The starting design, an 81-residue minibinder, lay against an N-acetyltransferase from Eubacteriales in the modelled complex. All structures and effects described here were computed, and none rests on a binding measurement.

Target sequence: MIRELRKADINQVADIWLDTNIKAHYFIPAQYWKSNLELVKELLLQATVYVYEDNQKIQGFIGLNGEYIEGIFVSEAMQSQGIGKILLNYVKNTRSKLILNVYQKNTPAISFYQREGFEIQYSGLDEATGEKDYRMAWQQK

Starting binder: MSRSEEDDEELKRSIARLEHFFANIPDGRLSKEEGERLERIMKEILRLMKVAVDEELRERAEKLFRRGARYLLRQFMRSSV

This is the structural model for those sequences.
């Protein structure tokens, strides 16, 4: 079931954010993510966030601001079960265009977005980490 | 000056630093130094909003925090699917 984030969800959602970033972004020191956990809890309250909930447990979420996807995060236990696609399709239903940035070394995420109809627009640099990224975009037909 | 008055005054100074930050950066991506500076100011404001008692200051800080959050969300919210 997809619903909007509630304040009571923030610890669960932030834990998913932390765990998935550390694992998916192994090329960035884990401390980069860990030292910002408390800040990210407050930043999430400033974004539009939809959660995938099953039996009162949050399994994943999508954060966005207008047409920009901040990110899609799925708990490790529930990855490969299509939750990312479910979350993405939910936001596609109300938008004609979506854009995002993704680290070039996160090959699984790039592959996912390409399968879901996103195309690479250009390369850039994430100044905070020194890691290359891609801007990707999707347009409703 | 009481503890709460000191906290309110400290929040005023942090608000001023954030306002100055926004007045002096170009649109677009932040440099590493600019991002680190914004991160520090935002963490300070977050801490002070929890202890400051002046409601008008807290509302002003929340508005500025929301503005800064747009820059920092993109930095920290990287898709991992």
């Amino acid at each position: 079931m997809i619903r909007e984030l509630r304040k009571a969800d923030i610890n669960q959602v932030a834990d998913i954010w932390l765990d998935t970033n550390i694992k998916a972004h192994y090329f960035i020191p884990a401390q980069y993510w860990k030292s910002n956990l408390e800040l990210v809890k407050e930043l999430l309250l400033q974004a539009t966030v939809y959660v995938y909930e099953d039996n009162q447990k949050i399994q994943g979420f999508i954060g966005l601001n207008g047409e920009y996807i901040e990110g899609i995060f799925v708990s490790e236990a529930m990855q490969s079960q299509g939750i990312g696609k479910i979350l993405l399709n939910y936001v596609k239903n109300t938008r004609s265009k979506l854009i995002l940035n993704v680290y070039q070394k996160n090959t699984p995420a790039i592959s996912f977005y390409q399968r879901e109809g996103f195309e690479i627009q250009y390369s850039g640099l994430d100044e905070a980490t020194g890691e290359k990224d891609y801007r990707m975009a999707w347009q409703q037909k | 000056m009481s503890r709460s008055e000191e906290d309110d005054e400290e929040l005023k100074r942090s608000i001023a630093r954030l306002e100055h930050f926004f007045a002096n950066i170009p649109d677009g991506r932040l440099s590493k130094e600019e991002g680190e500076r914004l991160e520090r100011i935002m963490k300070e404001i977050l801490r002070l909003m929890k202890v400051a008692v002046d409601e008008e200051l807290r509302e002003r800080a929340e508005k500025l925090f929301r503005r800064g959050a747009r820059y920092l969300l993109r930095q920290f919210m990287r898709s991992s699917v």

The binder's second and third helices rested on a helical surface of the target that included Leu39, Leu43 and Gln46. From Phe76 to Val81, the end of the binder reached among the target's aromatic and polar residues, while the binder's loop residue Arg29 paired with target Asp133. Residues below belong to the binder unless assigned to the target.

## Trial 1: positions 29, 32 and 70

Arg29Glu, Lys32Phe and Arg70Phe together reduced predicted binding. Arg29 had made a salt bridge with target Asp133 and a hydrogen bond to the backbone of target Leu125; glutamate, with the opposite charge, found no lasting partner. Phe32 settled against target Glu127 and Ala128, apparently too little compensation, while Phe70 only grazed target Asn65.

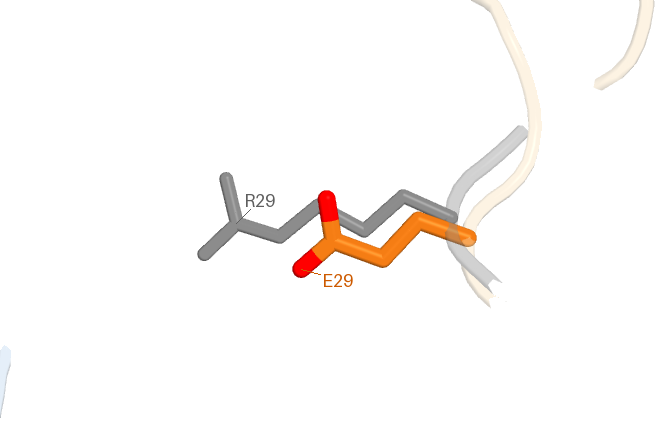
Arg29Glu, with the old binder overlaid on the new pose and no target residue near enough to draw; close-ups show old side chains gray, new ones orange and target residues blue. In every panel, a dashed line is a polar contact in that particular model; only those that persist from model to model count as bonds in the text.

## Trial 2: positions 74, 79 and 80

With Arg74Gln, Ser79Ile and Ser80Lys, predicted binding was greatly reduced. The loop serines had hydrogen-bonded to target Thr20, Ile72, Asn106 and Tyr113. Their larger replacements kept none of these bonds, suggesting a site suited to small polar residues. Gln74 still leaned on target Tyr68 but lost the backbone hydrogen bond to target Glu70.

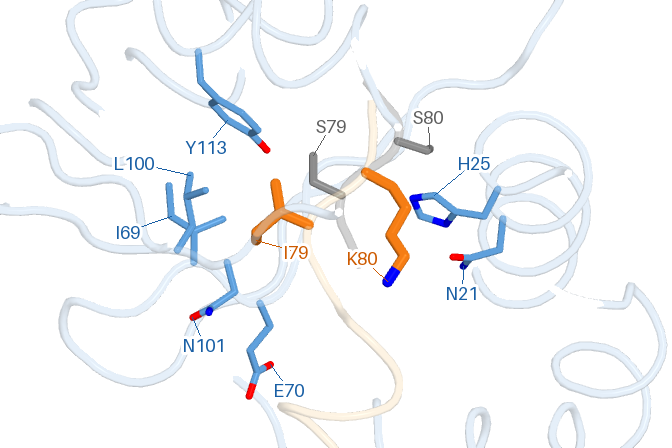
Ser79Ile and Ser80Lys near target Asn21, His25 and Tyr113.

## Trial 3: position 42

Met42Phe alone reduced predicted binding. The ring in the second helix pressed against target Leu43, which methionine had only brushed, but Gln75 lost its hydrogen bond to target Tyr32. The added bulk may have shifted the fit elsewhere.

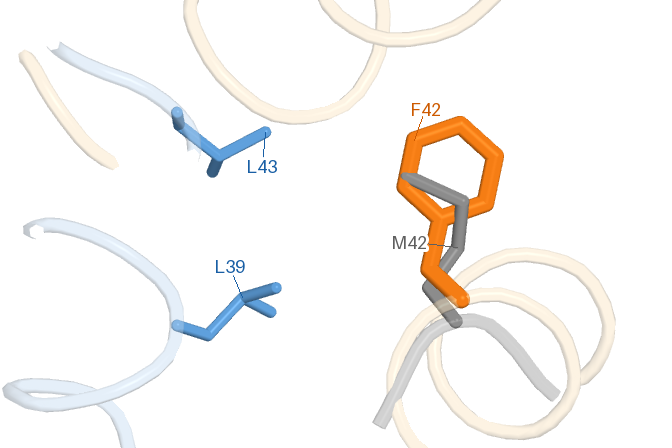
Met42Phe beside target Leu39 and Leu43.

## Trial 4: positions 32, 43 and 70

Predicted binding was reduced by Lys32Ser, Lys43His and Arg70Tyr. His43 preserved lysine's contacts with target Asn36 and Leu39, Ser32 hydrogen-bonded to the backbone of target Glu127, and Tyr70 lay against target Asn65. Although Arg74 lost its backbone bond to target Glu70, the contacts offered no clear explanation.

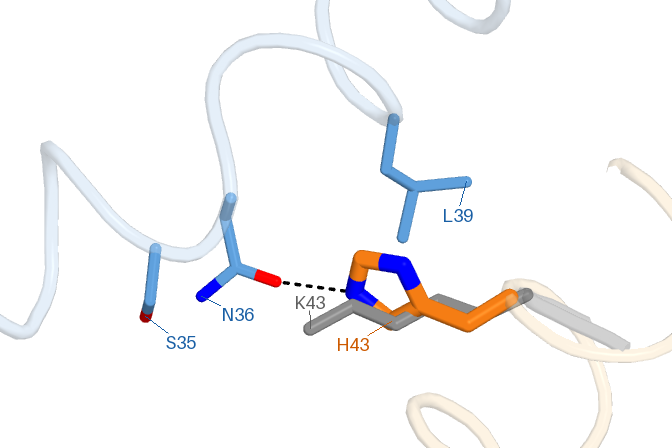
Lys43His with target Ser35, Asn36 and Leu39.

## Trial 5: positions 29, 42 and 74

Combining Arg29Tyr, Met42Phe and Arg74Leu sharply reduced predicted binding and left no reliable model of the complex. Tyrosine could not supply the charge that had paired with target Asp133, and Phe42 had already been unfavorable alone. The part played by Leu74, in the third helix, remained unknown.

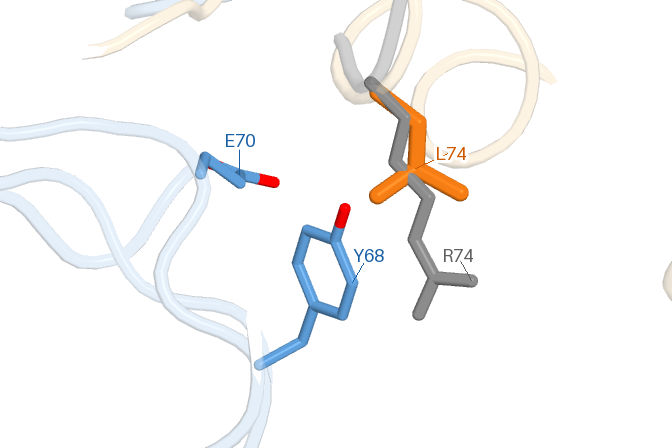
Arg74Leu near target Tyr68 and Glu70.

## Trial 6: positions 29, 73 and 75

Arg29Tyr, Leu73Pro and Gln75Phe left predicted binding much reduced and the binder's placement uncertain. Leu73 had rested on target Leu43 and Ala47, and proline, lacking a backbone NH, may have disrupted the third helix. Phenylalanine also lacked the amide with which Gln75 could bond to target Tyr32.

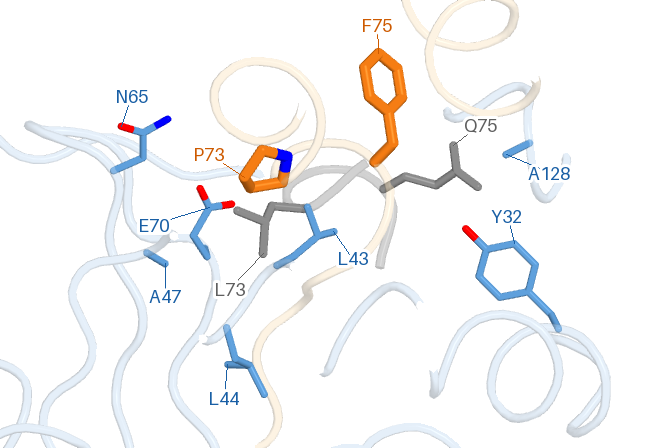
Gln75Phe and Leu73Pro near target Tyr32, Leu43 and Ala47.

## Trial 7: position 69

The single mutation Ala69Val greatly reduced predicted binding. Alanine had sat against target Gln46, and valine reached target Leu43 as well. No lost contact accounted for the result, but a side chain branched so near the backbone may have crowded the interface or strained the third helix.

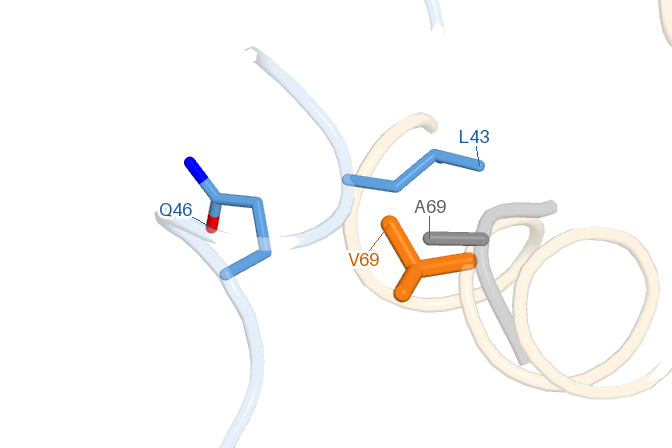
Ala69Val against target Leu43 and Gln46.

## Trial 8: positions 74, 76 and 79

After Arg74Ile, Phe76Ser and Ser79His, predicted binding was severely reduced, and no dependable pose emerged. Phe76 had nestled among target Tyr32, Asn36, Val40 and Leu43. Serine presumably left that space empty, while histidine brought a ring into the hydrogen-bonded site of Ser79.

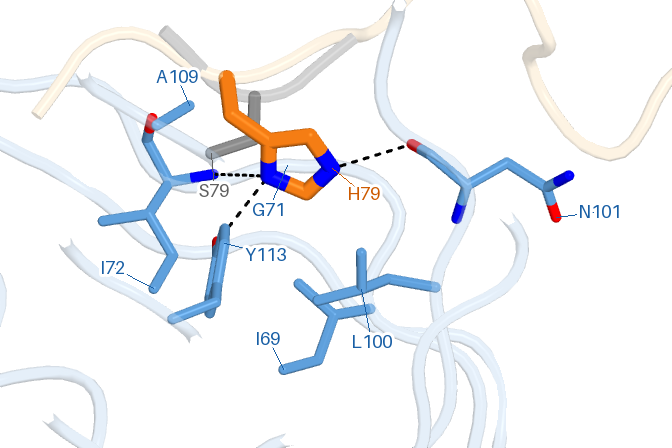
Ser79His among target Gly71, Ile72 and Tyr113.

## Trial 9: positions 29, 73 and 76

Arg29Leu, Leu73Met and Phe76Tyr reduced predicted binding by a wide margin. Leu29 made no stable contact, whereas Met73 kept leucine's partners and added target Glu70. Tyr76 gained a hydrogen bond to target Asn36 but lost touch with target Leu43. The missing arginine was a plausible cause, though not isolated here.

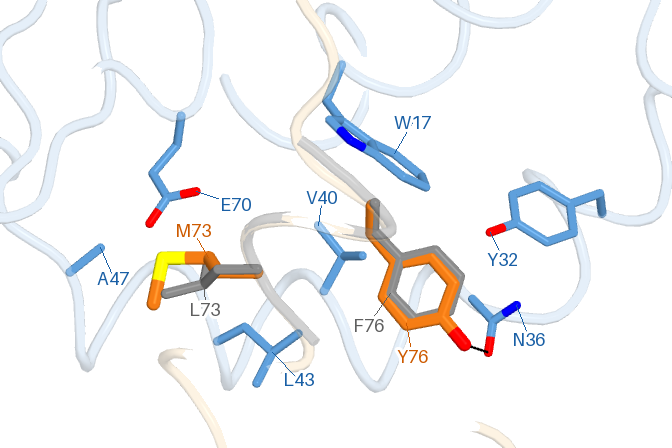
Phe76Tyr and Leu73Met near target Asn36, Leu43 and Glu70.

## Trial 10: positions 31, 37 and 43

Ser31Thr, Arg37Glu and Lys43Leu improved predicted binding, and all three entered the working design. Leu43 gave up lysine's hydrogen bond to target Asn36 but stayed against target Leu39, a natural nonpolar pairing. Thr31 only skimmed target Glu127, and Glu37 had no steady partner. Elsewhere, Lys32 settled on target Glu127, and Arg74 moved away from the like charge of target Arg135. No single mutation could be credited.

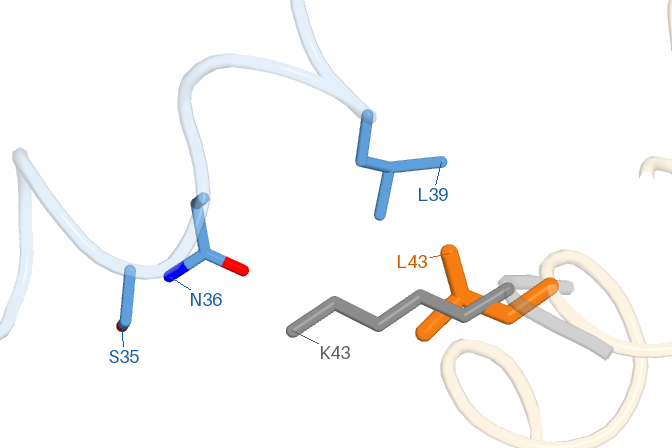
Lys43Leu beside target Asn36 and Leu39.

## Trial 11: position 77

Met77Ile left predicted binding far below that of the new working design. Both side chains touched target Glu70 and Phe73, but isoleucine exchanged target Leu44 for Trp17, and neighboring Arg78 lost contact with target Trp33. Methionine's flexible, unbranched chain probably fitted this hydrophobic recess better.

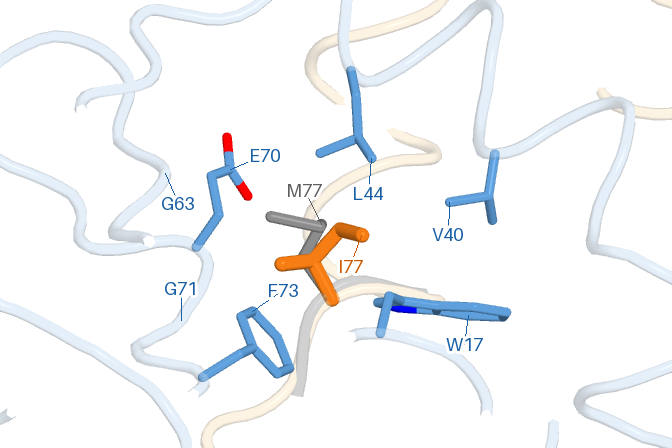
Met77Ile among target Trp17, Leu44 and Phe73.

## Trial 12: positions 39, 72 and 76

A large reduction in predicted binding followed Glu39Ser, Leu72Phe and Phe76Trp, with no trustworthy pose. Glu39 had only grazed target Asn36, but Leu72 and Phe76 had both rested on target Leu43. Enlarging them together may have overfilled that surface.

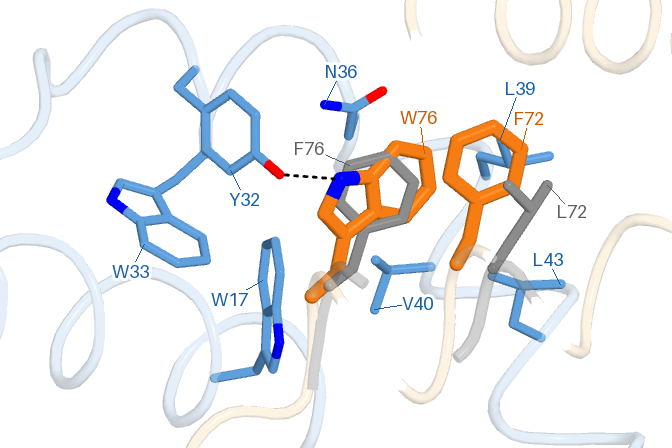
Phe76Trp and Leu72Phe near target Tyr32, Val40 and Leu43.

## Trial 13: positions 46, 66 and 77

Leu46Met, Arg66Ile and Met77Glu strongly reduced predicted binding, and the complex could not be modelled with confidence. Leu46 had touched target Glu42, and Arg66 had brushed target Gln46. Glu77 was the likeliest liability, bringing negative charge to a site bordered by target Leu44, Phe73 and the acidic Glu70.

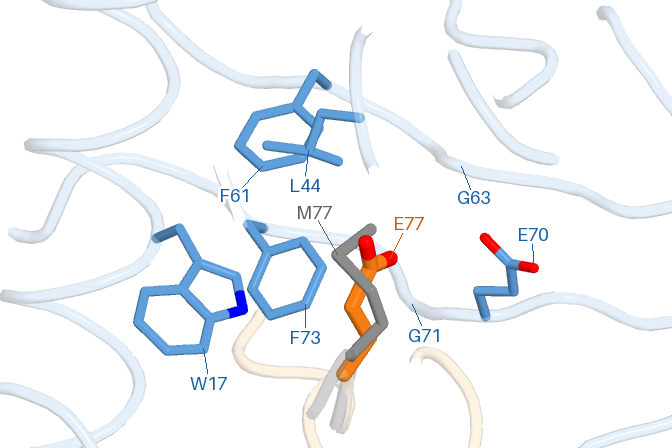
Met77Glu near target Leu44, Glu70 and Phe73.

## Trial 14: positions 39, 73 and 78

With Glu39Tyr, Leu73Gln and Arg78Leu, predicted binding was much reduced. Leu78 lost arginine's salt bridges to target Asp126 and Asp133 and its packing with target Trp33 and Tyr103. Polar Gln73 no longer reached target Leu44 or Ala47. These losses probably outweighed the contacts Tyr39 made with target Asn36 and Leu39.

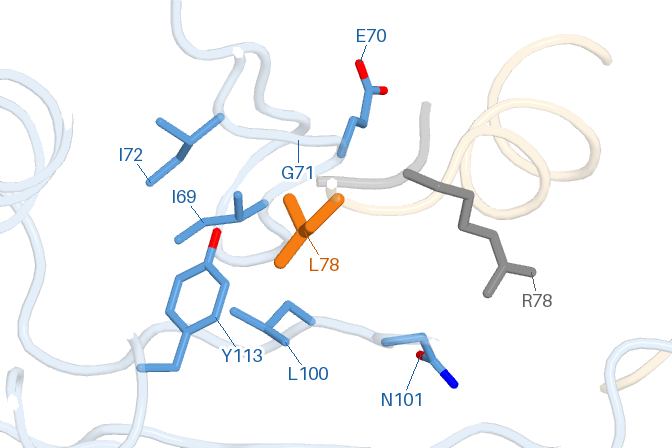
Arg78Leu near target Glu70, Gly71 and Asn101.

## Trial 15: positions 43, 73 and 79

Leu43Ala, Leu73His and Ser79His greatly reduced predicted binding and yielded no credible pose. The first two shortened or made polar side chains that had covered nonpolar target residues, including Leu39 and Leu43 respectively. His79 again replaced a small hydroxyl group with a ring that may not have fitted.

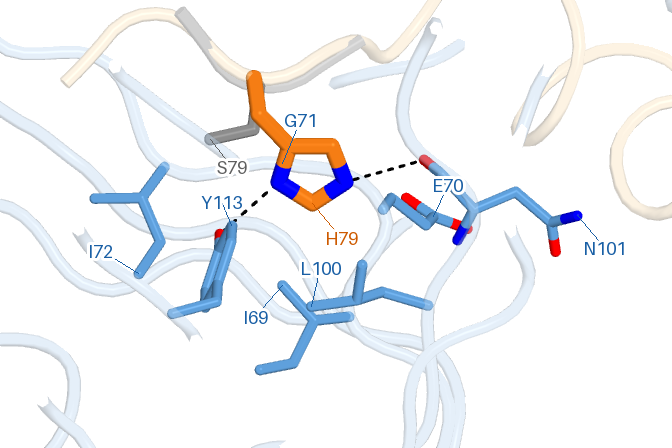
Ser79His near target Ile72, Asn101 and Tyr113.

## Trial 16: positions 46, 72 and 76

Predicted binding was steeply reduced by Leu46Ala, Leu72Phe and Phe76Arg. Ala46 still met target Glu42, and Phe72 added contact with target Leu39. Arg76 hydrogen-bonded to target Asn36 but abandoned target Tyr32, Val40 and Leu43, suggesting that a polar bond was a poor substitute for the ring's packing.

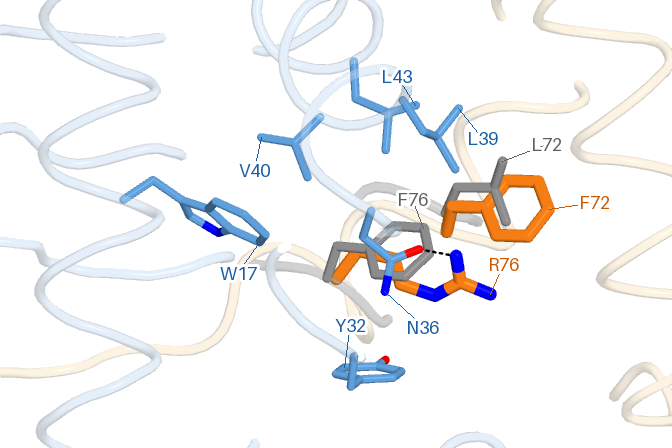
Phe76Arg and Leu72Phe near target Asn36, Leu39 and Leu43.

## Trial 17: positions 75, 77 and 78

Gln75Arg, Met77Phe and Arg78Lys caused a large reduction in predicted binding. Arg75 stayed on target Ala128, and Phe77 added target Val40 to methionine's partners. Lys78 kept the salt bridge to target Asp133 but lost target Asp126 and Trp33. Arginine's broad guanidinium group may have been better able to span both aspartates.

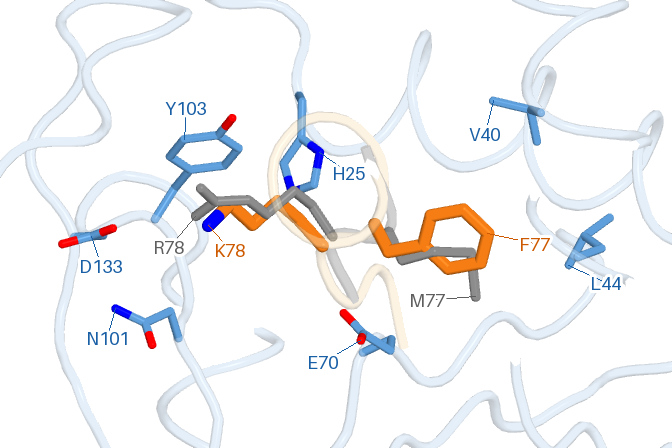
Arg78Lys and Met77Phe near target Val40, Tyr103 and Asp133.

## Trial 18: position 29

On its own, Arg29Leu greatly reduced predicted binding. The links to target Asp133 and the Leu125 backbone vanished, and Lys32 and Arg78 also lost packing. This isolated position 29, supporting the inference that its arginine anchored the loop and that losing it had contributed to earlier reductions.

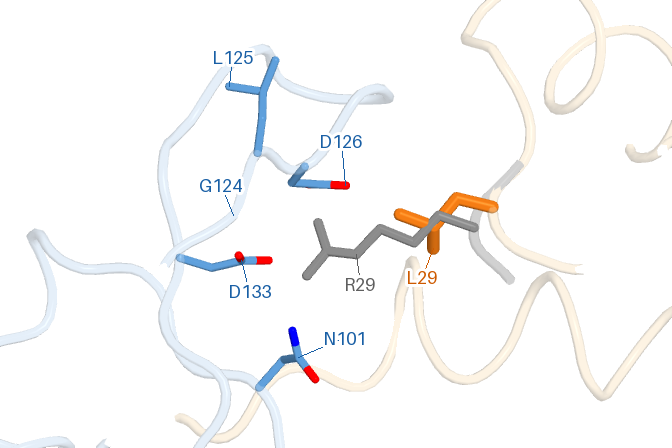
Arg29Leu near target Leu125, Asp126 and Asp133.

## Trial 19: position 39

Glu39Lys improved predicted binding and was kept. Where glutamate had scarcely reached target Asn36, lysine hydrogen-bonded to it and lay against target Leu39, a role suited to a long hydrocarbon chain with a polar tip. Gln75 also regained its hydrogen bond to target Tyr32, and the backbone of Lys32 bonded to target Glu127.

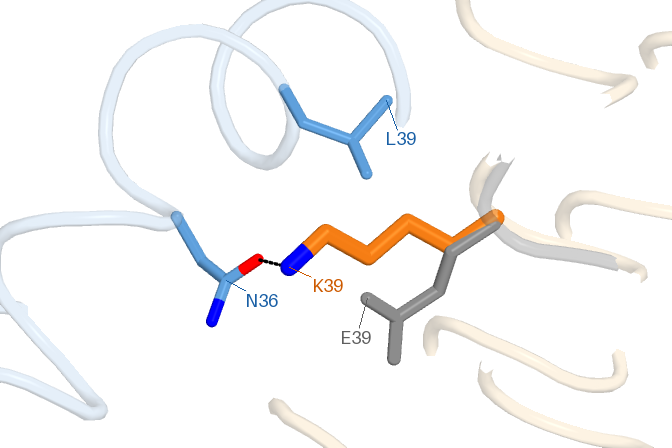
Glu39Lys with target Asn36 and Leu39.

## The resulting design

The best design carried Ser31Thr, Arg37Glu, Glu39Lys and Lys43Leu. Its predicted binding was improved over the start, and its interface was modelled with confidence.

Final binder: MSRSEEDDEELKRSIARLEHFFANIPDGRLTKEEGEELKRIMLEILRLMKVAVDEELRERAEKLFRRGARYLLRQFMRSSV

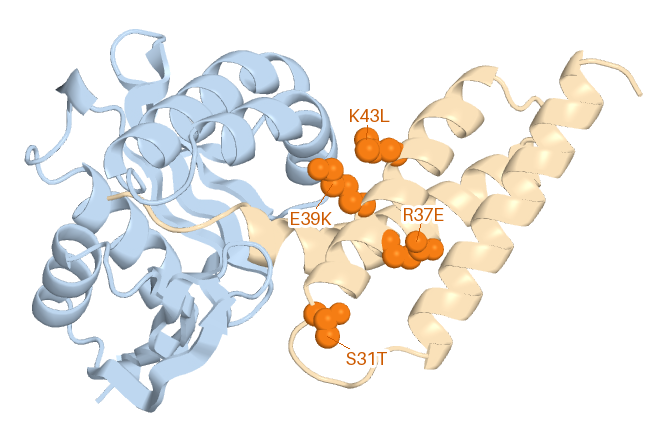
The final complex, with the target pale blue, the binder pale orange and the side chains that differ from the start as orange spheres.

## What the target favors

The predictions favored arginine at position 29, facing target Asp133, flexible methionine at 77 beside target Phe73, and small alanine at 69. They also favored lysine at 39, reaching target Asn36 and Leu39, and methionine over phenylalanine at 42. Single mutations supported each of these preferences.

Combined mutations pointed, less directly, to arginine at 78 between the target's aspartates, phenylalanine at 76, leucines at 43, 72 and 73 on the nonpolar helical surface, and small hydrogen-bonding serines at 79 and 80. The predictions argued against removing the arginine anchors, putting charge into the hydrophobic sites at 76 and 77, and enlarging side chains that already fitted closely, even when doing so added contacts.